The starting design is a 75-residue helical minibinder that lies against a colicin immunity protein from Acinetobacter. Every structure and binding outcome described here is computed, not measured.

Target sequence: MLRNIDKIVLDKLYFILENEIFDYRIVAKEAYLIRLDMDYLELSEDLQNLIDELIGMDTGEEGEFSLTKDEIIAKINSIENLR

Starting design: SARERVQALVRELERAGAPPEEVERFVRSVQANYDRIVEVLGPSATPERIDEQANLVADKLAEATLDLYRIRQAQ

Predicted structure:
């Protein structure tokens, strides 16, 4: 079950992804800011992993380690699913 | 090596006052990103190339963590 803080962060990620132009550098920067501005350690482990993965997208050359928008959405959906 | 770099970064986090929970989180985050690196680079990647990328990711994650604790200490 997701906590309220998890839902707030997930909503922020969806908002960032609603930009009609997907830019992995912007998404990575926003993930970095989420890690600074939120009670990151209180987030679920799966959400912490996603945030840190997004931060890591802005490494390497020309986005070679970027997740696609669809991959990020799939990870968000997986975190939201109660099984 | 990437292992040696991660150990050095752990010591920096501990000196900056990061609690053990945050240090453990950092290590798990590096491992998760390592798995992505191996996936992207593929089976023909050299250990040196994998370590190079792993070091860049570890540095970035440690910087994010250090910035959090530097900001908290400044307040």
């Amino acid at each position: 079950m997701l906590r309220n803080i998890d839902k707030i962060v997930l909503d922020k990620l969806y908002f960032i992804l609603e930009n009609e132009i997907f830019d992995y550098r912007i998404v990575a920067k926003e993930a970095y800011l989420i890690r600074l501005d939120m009670d990151y350690l209180e987030l679920s482990e799966d959400l912490q992993n996603l945030i840190d993965e997004l931060i890591g997208m802005d490494t390497g050359e020309e986005g070679e380690f970027s997740l696609t928008k669809d991959e990020i959405i799939a990870k968000i959906n997986s975190i939201e699913n109660l099984r | 090596s990437a292992r040696e770099r991660v150990q050095a970064l752990v010591r920096e986090l501990e000196r900056a006052g990061a609690p053990p929970e945050e240090v453990e989180r950092f290590v798990r985050s590096v491992q998760a990103n390592y798995d992505r690196i191996v996936e992207v680079l593929g089976p023909s990647a050299t250990p040196e190339r994998i370590d190079e990328q792993a070091n860049l990711v570890a540095d970035k994650l440690a910087e994010a963590t250090l910035d959090l604790y530097r900001i908290r200490q400044a307040q």

The binder presents its second and third helices. From the second, Arg25 reaches the target's Tyr40, Gln48, Asn49 and Asp52, while Ile37, Val40 and Leu41 gather around the target's Phe65, a loop residue. From the third, Lys60 pairs with the target's Asp58, Leu61 rests on its Asp52 and Ile55, and Ala64 meets its Tyr32. Each mutant is built on, and compared with, the best design so far, called the incumbent.

The first mutant changes alanine 32 to isoleucine in the second helix and leucine 56 to glutamate in the third. The alanine has no steady partner, and the leucine only grazes the target's Thr59. The pair is predicted to make a much tighter binder and is carried forward. Ile32 lies against the target's Asn49 and Glu53, while Glu56 contacts its Thr59 and hydrogen-bonds to its Gly60 backbone. Both positions join the interface, so neither can take sole credit.

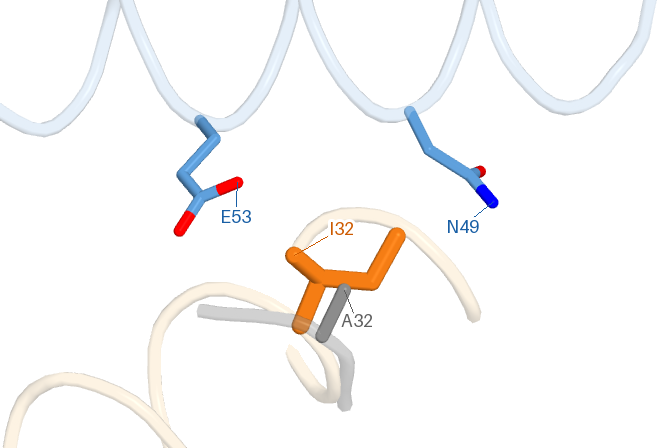
Alanine 32 to isoleucine beside the target's Asn49 and Glu53, with the old side chain gray, the new one orange and target residues blue. In every panel, a dashed line is a polar contact in that particular model; the description keeps to bonds found in a majority of the models.

Next comes serine 29 to glycine, in the second helix, where the serine touches and hydrogen-bonds to the target's Asp52. The computed effect on binding is strongly favorable, and this mutant becomes the incumbent. Gly29 hardly meets the aspartate. A lost hydrogen bond does not explain a gain, but this spot may be too cramped for even a small side chain.

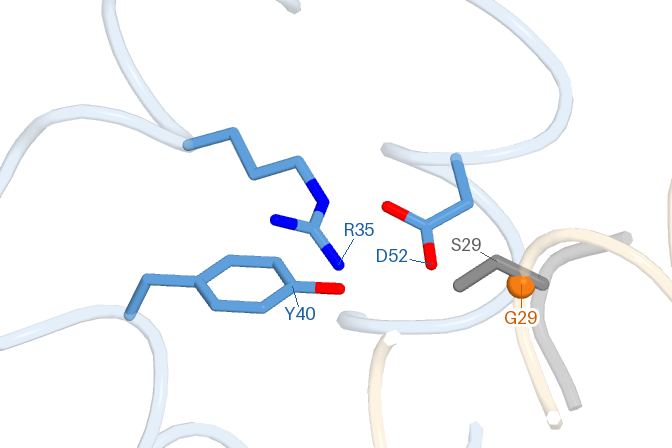
Serine 29 to glycine, with the target's Arg35, Tyr40 and Asp52.

Phenylalanine 26 to glutamate is paired with alanine 64 to leucine. The phenylalanine brushes the target's Arg35, and the alanine sits against its Tyr32, bonding to it through the backbone. We would expect binding to be far weaker than the incumbent's. Glu26 forms a salt bridge with the target's Arg35, and Leu64 spreads over its Tyr32, Arg35, Leu36 and Ile55, yet the binder's Arg25 loses its packing against the target's Tyr40 and Leu41. Either substitution may shift the helices out of a better fit.

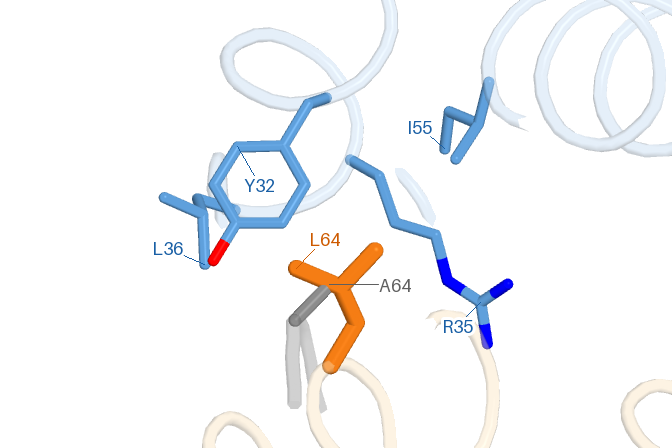
Alanine 64 to leucine, with the target's Tyr32, Arg35, Leu36 and Ile55.

In the third helix, leucine 61 to tyrosine accompanies arginine 72 to lysine. The leucine covers the target's Asp52 and Ile55, and the arginine has no steady contact. Modelled engagement of the target is reduced. Tyr61 keeps both neighbors and adds hydrogen bonding to the aspartate, and Lys72 stays free, but the binder's Lys60 loses its bond to the target's Asp58 backbone. The larger ring may disturb the fit nearby.

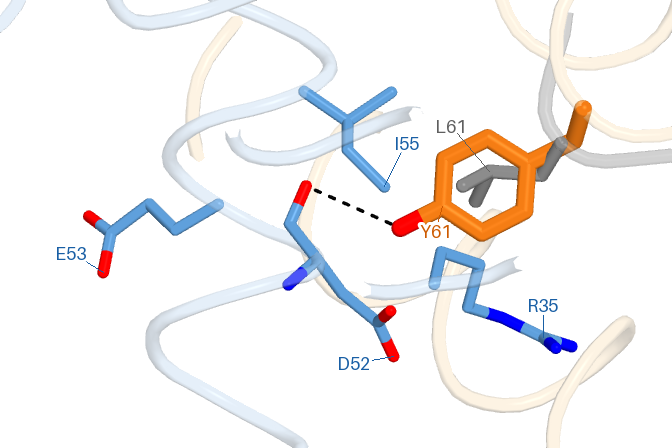
Leucine 61 to tyrosine, with the target's Arg35, Asp52, Glu53 and Ile55.

Glutamate 39 to lysine reverses a charge at a second-helix position with no lasting target contact. Predicted affinity is about level, and the incumbent stays. The lysine also finds no partner, which probably explains the indifference, although a little extra packing appears elsewhere.

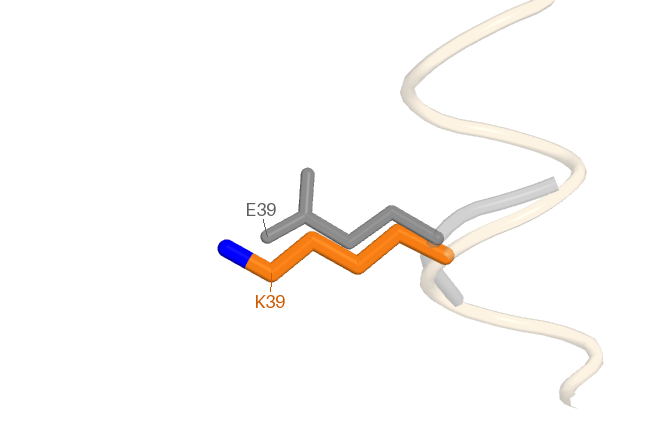
Glutamate 39 to lysine, with no target residue near enough to draw.

Asparagine 33 to histidine alters a second-helix residue that hydrogen-bonds to the backbone of the target's Asp52. The prediction is a far looser binder. The mutant cannot be placed reliably on the target, so its contacts are unknown. Plausibly, a ring cannot reproduce the compact amide's close approach to the backbone.

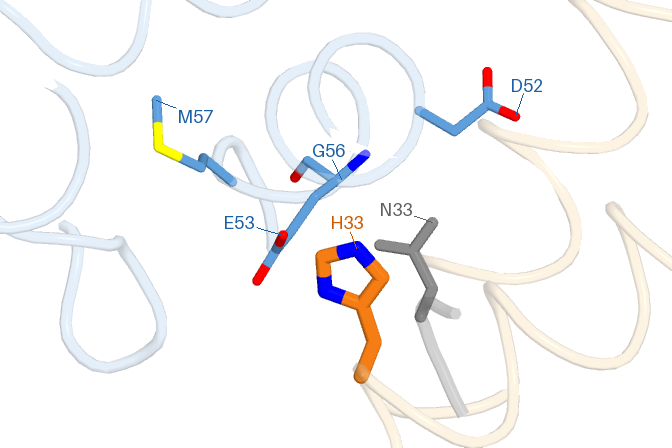
Asparagine 33 to histidine, with the target's Asp52, Glu53, Gly56 and Met57.

Another mutant combines glycine 29 to tyrosine with leucine 41 to glutamine. The glycine skims the target's Asp52, and the leucine leans on its Phe65. The computed effect on binding is strongly unfavorable, and no trustworthy arrangement emerges. Crowding by the tyrosine would agree with the preference for glycine over serine, but a polar amide against the aromatic ring could also be responsible.

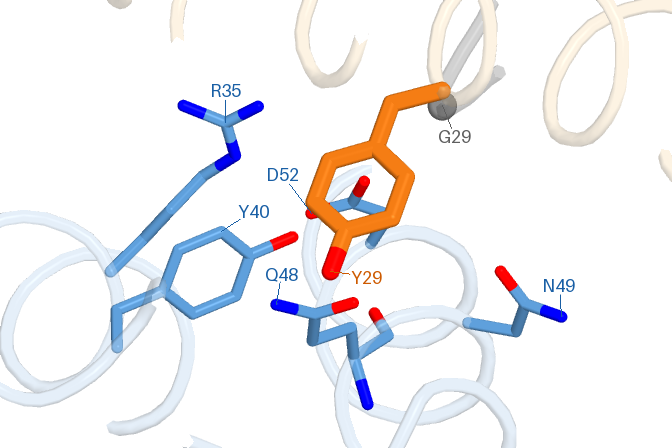
Glycine 29 to tyrosine, laid onto the earlier design's pose, with the target's Arg35, Tyr40, Gln48, Asn49 and Asp52.

Arginine 36 to methionine comes with threonine 65 to tyrosine. The arginine hydrogen-bonds to the target's backbone at Phe65 and Ser66, and the threonine to its Arg35. Expected binding is much weaker than the incumbent's, and the binder's position is again uncertain. Methionine cannot donate arginine's hydrogen bonds, and tyrosine needs far more room than threonine; either could matter.

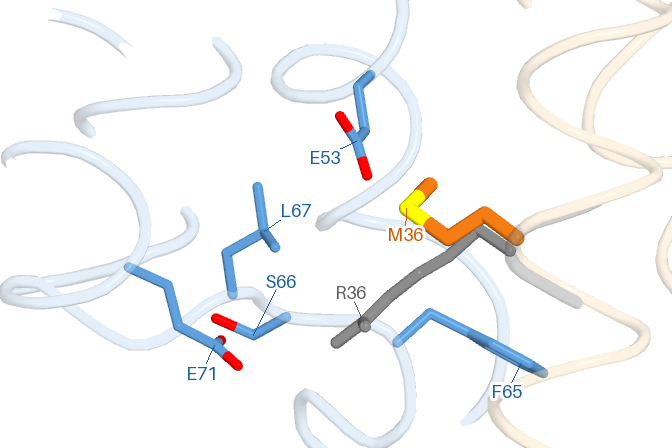
Arginine 36 to methionine, laid onto the earlier design's pose, with the target's Glu53, Phe65, Ser66, Leu67 and Glu71.

Lysine 60 to glycine replaces a third-helix residue that lies along the target's Tyr32, Ile55 and Thr59 and holds its Asp58 by both charge and backbone. Modelled engagement falls. Gly60 retains only a glancing contact with the tyrosine, and the binder's Gln53 and Glu56 lose their hydrogen bonds to the target loop. The missing salt bridge and packing are likely causes, perhaps with some loosening of the helix.

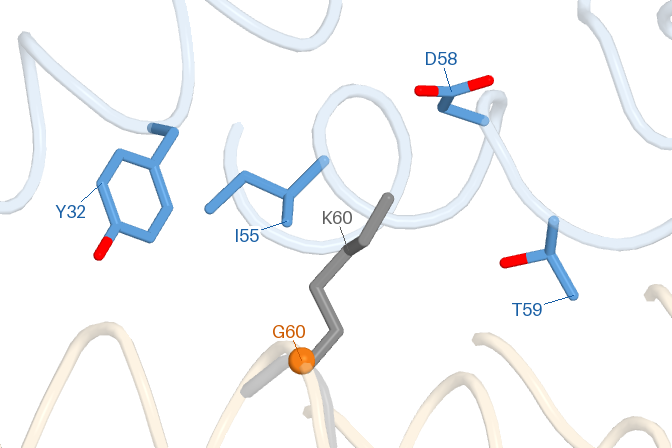
Lysine 60 to glycine, with the target's Tyr32, Ile55, Asp58 and Thr59.

Farther along that helix, glutamate 63 to asparagine is joined by tyrosine 69 to asparagine. The glutamate just reaches the target's Tyr32, and the binder's tyrosine has no steady partner. The result is a gain in predicted affinity, and both substitutions enter the incumbent. Asn63 makes the same faint contact and Asn69 makes no steady one, so the contacts leave the gain unexplained.

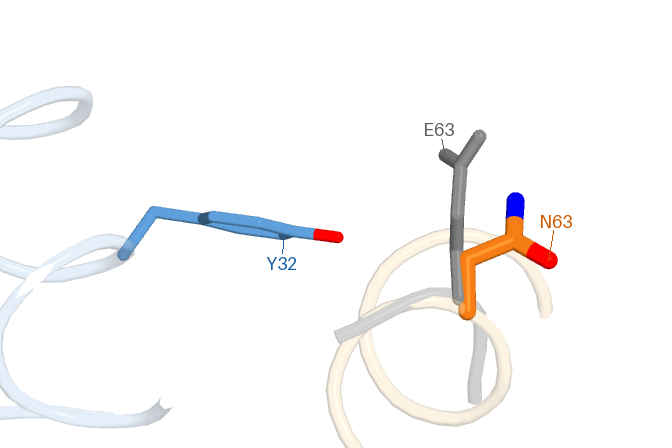
Glutamate 63 to asparagine, with the target's Tyr32.

Asparagine 63 to serine revisits that light contact with the target's Tyr32. The binder is predicted to be neither tighter nor looser, and asparagine stays. Serine grazes the ring in the same way, suggesting that either small polar residue serves at this edge.

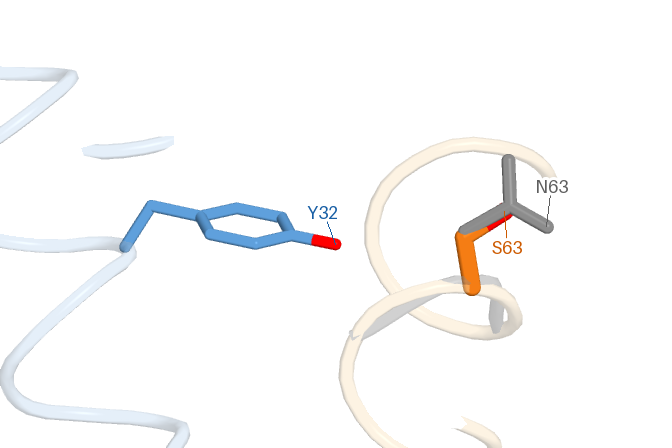
Asparagine 63 to serine, with the target's Tyr32.

Valine 57 to methionine changes a third-helix residue seated on the target's Thr59. The computed effect on binding is unfavorable. Although longer, methionine scarcely touches the threonine; the binder's Gln53 also loses its hydrogen bond there, and Lys60 leaves the target's Ile55. A compact, branched side chain probably fits this space better than a long, flexible one.

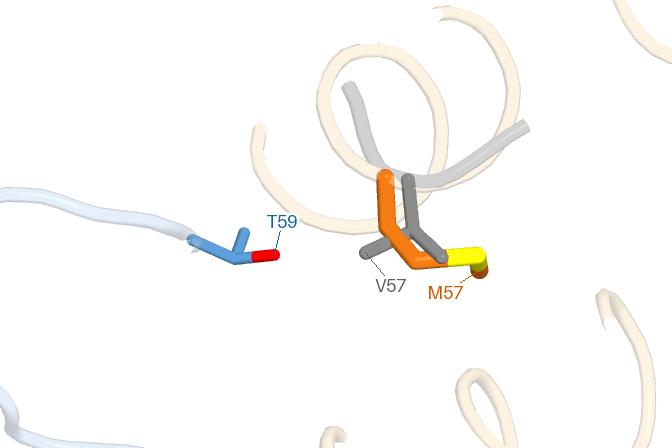
Valine 57 to methionine, with the target's Thr59.

Arginine 25 to leucine is combined with lysine 60 to asparagine. The arginine forms a salt bridge with the target's Asp52, hydrogen-bonds to its Tyr40, Gln48 and Asn49, and touches its Leu41, while lying near the like charge of its Arg35. The lysine engages the target's Ile55, Asp58 and Thr59. We would expect weaker binding than the incumbent's. Both replacements make only marginal contacts, although the binder's Arg28 takes up bonding to the target's Gln48 and Asn49. Leaving both aspartates without their basic partners is a likely cost, though the share of each is unclear.

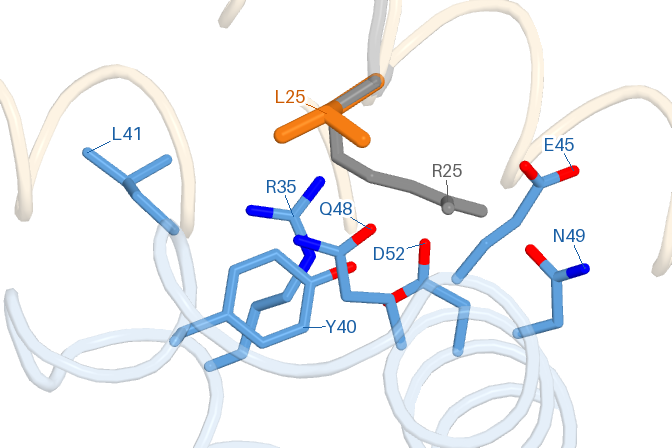
Arginine 25 to leucine, with target residues including Arg35, Tyr40, Gln48, Asn49 and Asp52.

Valine 40 to arginine alters one of the second-helix residues around the target's Phe65. Modelled engagement is comparable to the incumbent's, and valine stays. Arg40 still lies against the ring and adds hydrogen bonds to the target's Glu64 and Ser66 backbone, while the binder's Arg36 gives up that serine for other partners. The interactions seem to be redistributed with little net benefit.

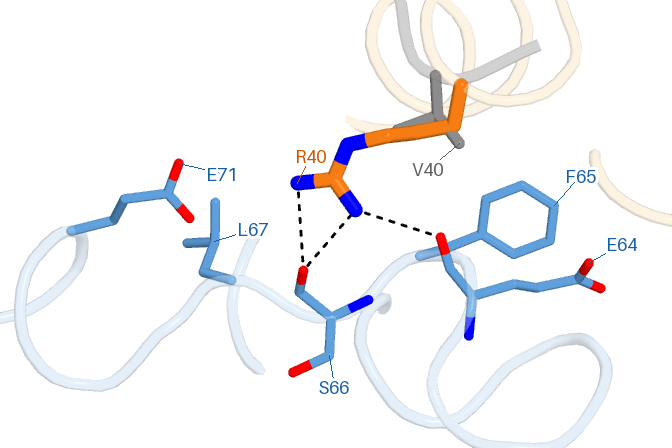
Valine 40 to arginine, with the target's Glu64, Phe65, Ser66, Leu67 and Glu71.

Asparagine 63 to aspartate is paired with leucine 68 to valine, both in the third helix. The asparagine skims the target's Tyr32, and the leucine spans its Leu36 and Met38. Predicted affinity is at parity, and neither is kept. Val68 reaches only the target's Leu36, while the binder's Glu21 settles against the target's Leu41. Asp63 remains peripheral, and its tolerance casts doubt on charge removal as the reason for the earlier gain involving this position.

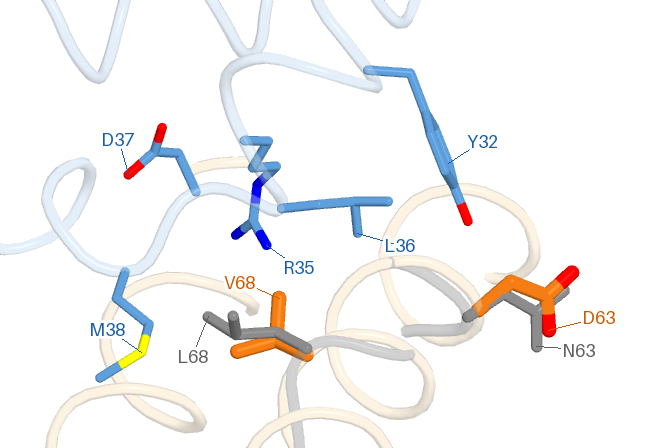
Leucine 68 to valine and asparagine 63 to aspartate, with the target's Tyr32, Arg35, Leu36, Asp37 and Met38.

Proline 43 to glycine, in a binder loop without steady target contact, accompanies glutamine 53 to alanine. The glutamine hydrogen-bonds to the target's Thr59 and lies against it and Phe65. The prediction is neither a tighter nor a looser binder, so the incumbent stands. Gly43 stays free and Ala53 keeps only the phenylalanine contact. Val57 and Lys60 also shed some packing. Much the same contacts vanish with methionine at 57, so their loss alone probably does not explain that mutant's decline.

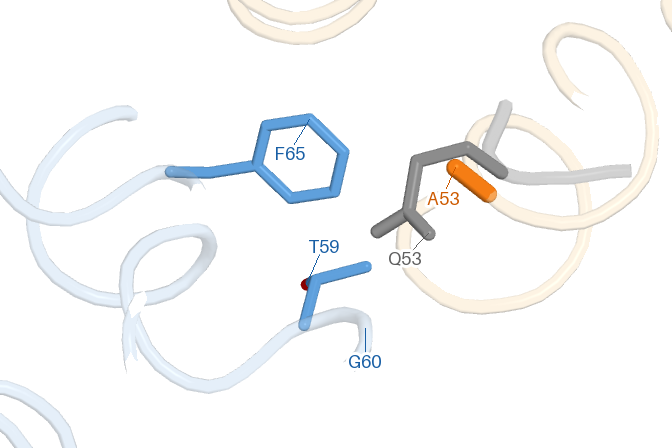
Glutamine 53 to alanine, with the target's Thr59, Gly60 and Phe65.

Arginine 25 to serine comes with arginine 36 to tyrosine. The former sits in its polar network around the target's Asp52, and the latter bonds to the target's Ser66 backbone. The computed effect on binding is strongly unfavorable. Ser25 bonds only to the target's Arg35, and Tyr36 rests on its Phe65 and Leu67. The binder's Arg28 again moves in on the target's Gln48 and Asn49, apparently without replacing the reach and charge of the missing arginines.

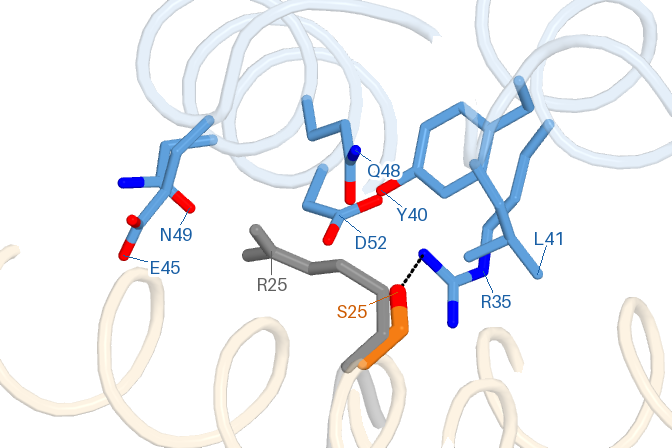
Arginine 25 to serine, with target residues including Arg35, Tyr40, Gln48, Asn49 and Asp52.

Glutamate 21 to phenylalanine changes a second-helix residue that lightly touches the target's Leu41. We would expect binding on par with the incumbent's, which is retained. Phe21 packs against that leucine as the binder's Arg25 withdraws from it, so one contact may simply replace another.

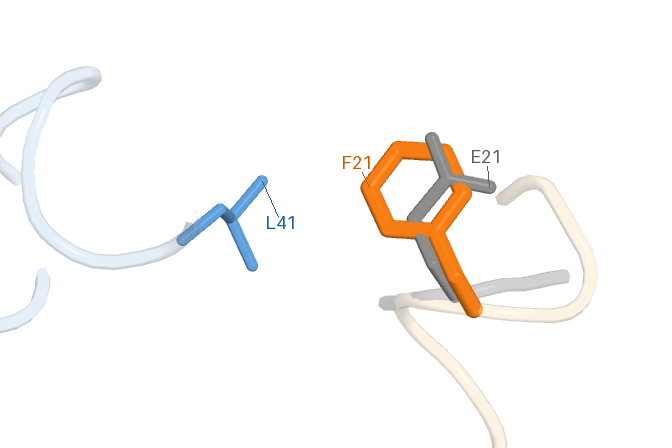
Glutamate 21 to phenylalanine, with the target's Leu41.

In the same helix, glutamate 22 to isoleucine is combined with isoleucine 37 to tyrosine. The old residues rest on the target's Leu41 and Phe65, respectively. Modelled engagement is about unchanged, and neither substitution is adopted. Both contacts persist, and Tyr37 adds hydrogen bonds to the target's Thr59 and Gly56 backbone. The binder's Gln53 loses its own bond to that threonine, suggesting another even exchange.

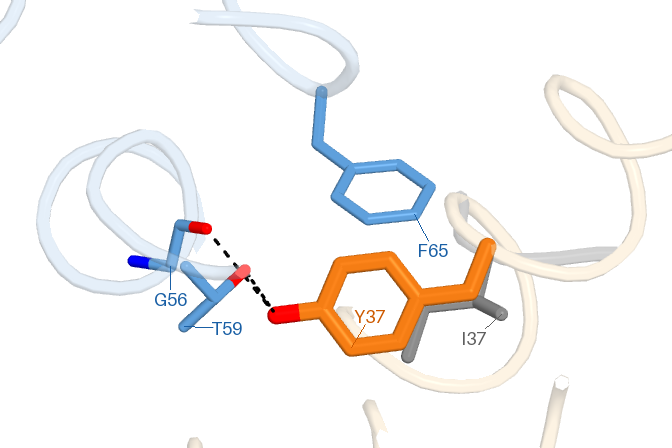
Isoleucine 37 to tyrosine, with the target's Gly56, Thr59 and Phe65.

The best design overall carries serine 29 to glycine, alanine 32 to isoleucine, leucine 56 to glutamate, glutamate 63 to asparagine and tyrosine 69 to asparagine. Its interface is modelled with confidence, and its predicted binding is far better than the starting design's.

Final design: SARERVQALVRELERAGAPPEEVERFVRGVQINYDRIVEVLGPSATPERIDEQANEVADKLANATLDLNRIRQAQ

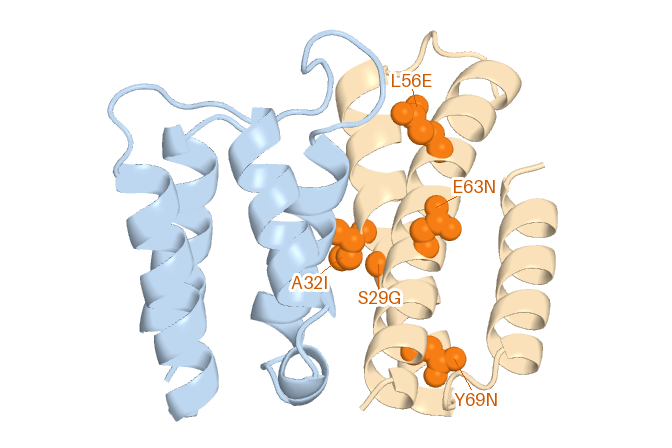
The final complex, with the target pale blue, the binder pale orange and side chains that differ from the start as orange spheres.

The predictions favor a binder that meets this acidic surface with long, basic side chains: Arg25 at the target's Asp52 and its polar neighbors, Lys60 at its Asp58, and Arg36 at the loop backbone around its Ser66. Of these, only Lys60 is tested alone. They also favor compact residues where the helices approach the target, namely glycine at 29, asparagine at 33 and valine at 57, along with the combination of Ile32 and Glu56. Asparagines at 63 and 69 help as a pair, for no evident structural reason.

Around the target's Phe65, binder positions 37, 40 and 41 appear to need nonpolar surface, which a tyrosine ring at 37 or an arginine stem at 40 can also supply. Positions 21, 22, 39, 43, 53 and 68 tolerate the substitutions tried. The predictions argue against removing the basic anchors or enlarging residues 33 and 57 and, on the less certain evidence of paired substitutions, against bulk at 29, 61, 64 and 65, even where it brings new contacts.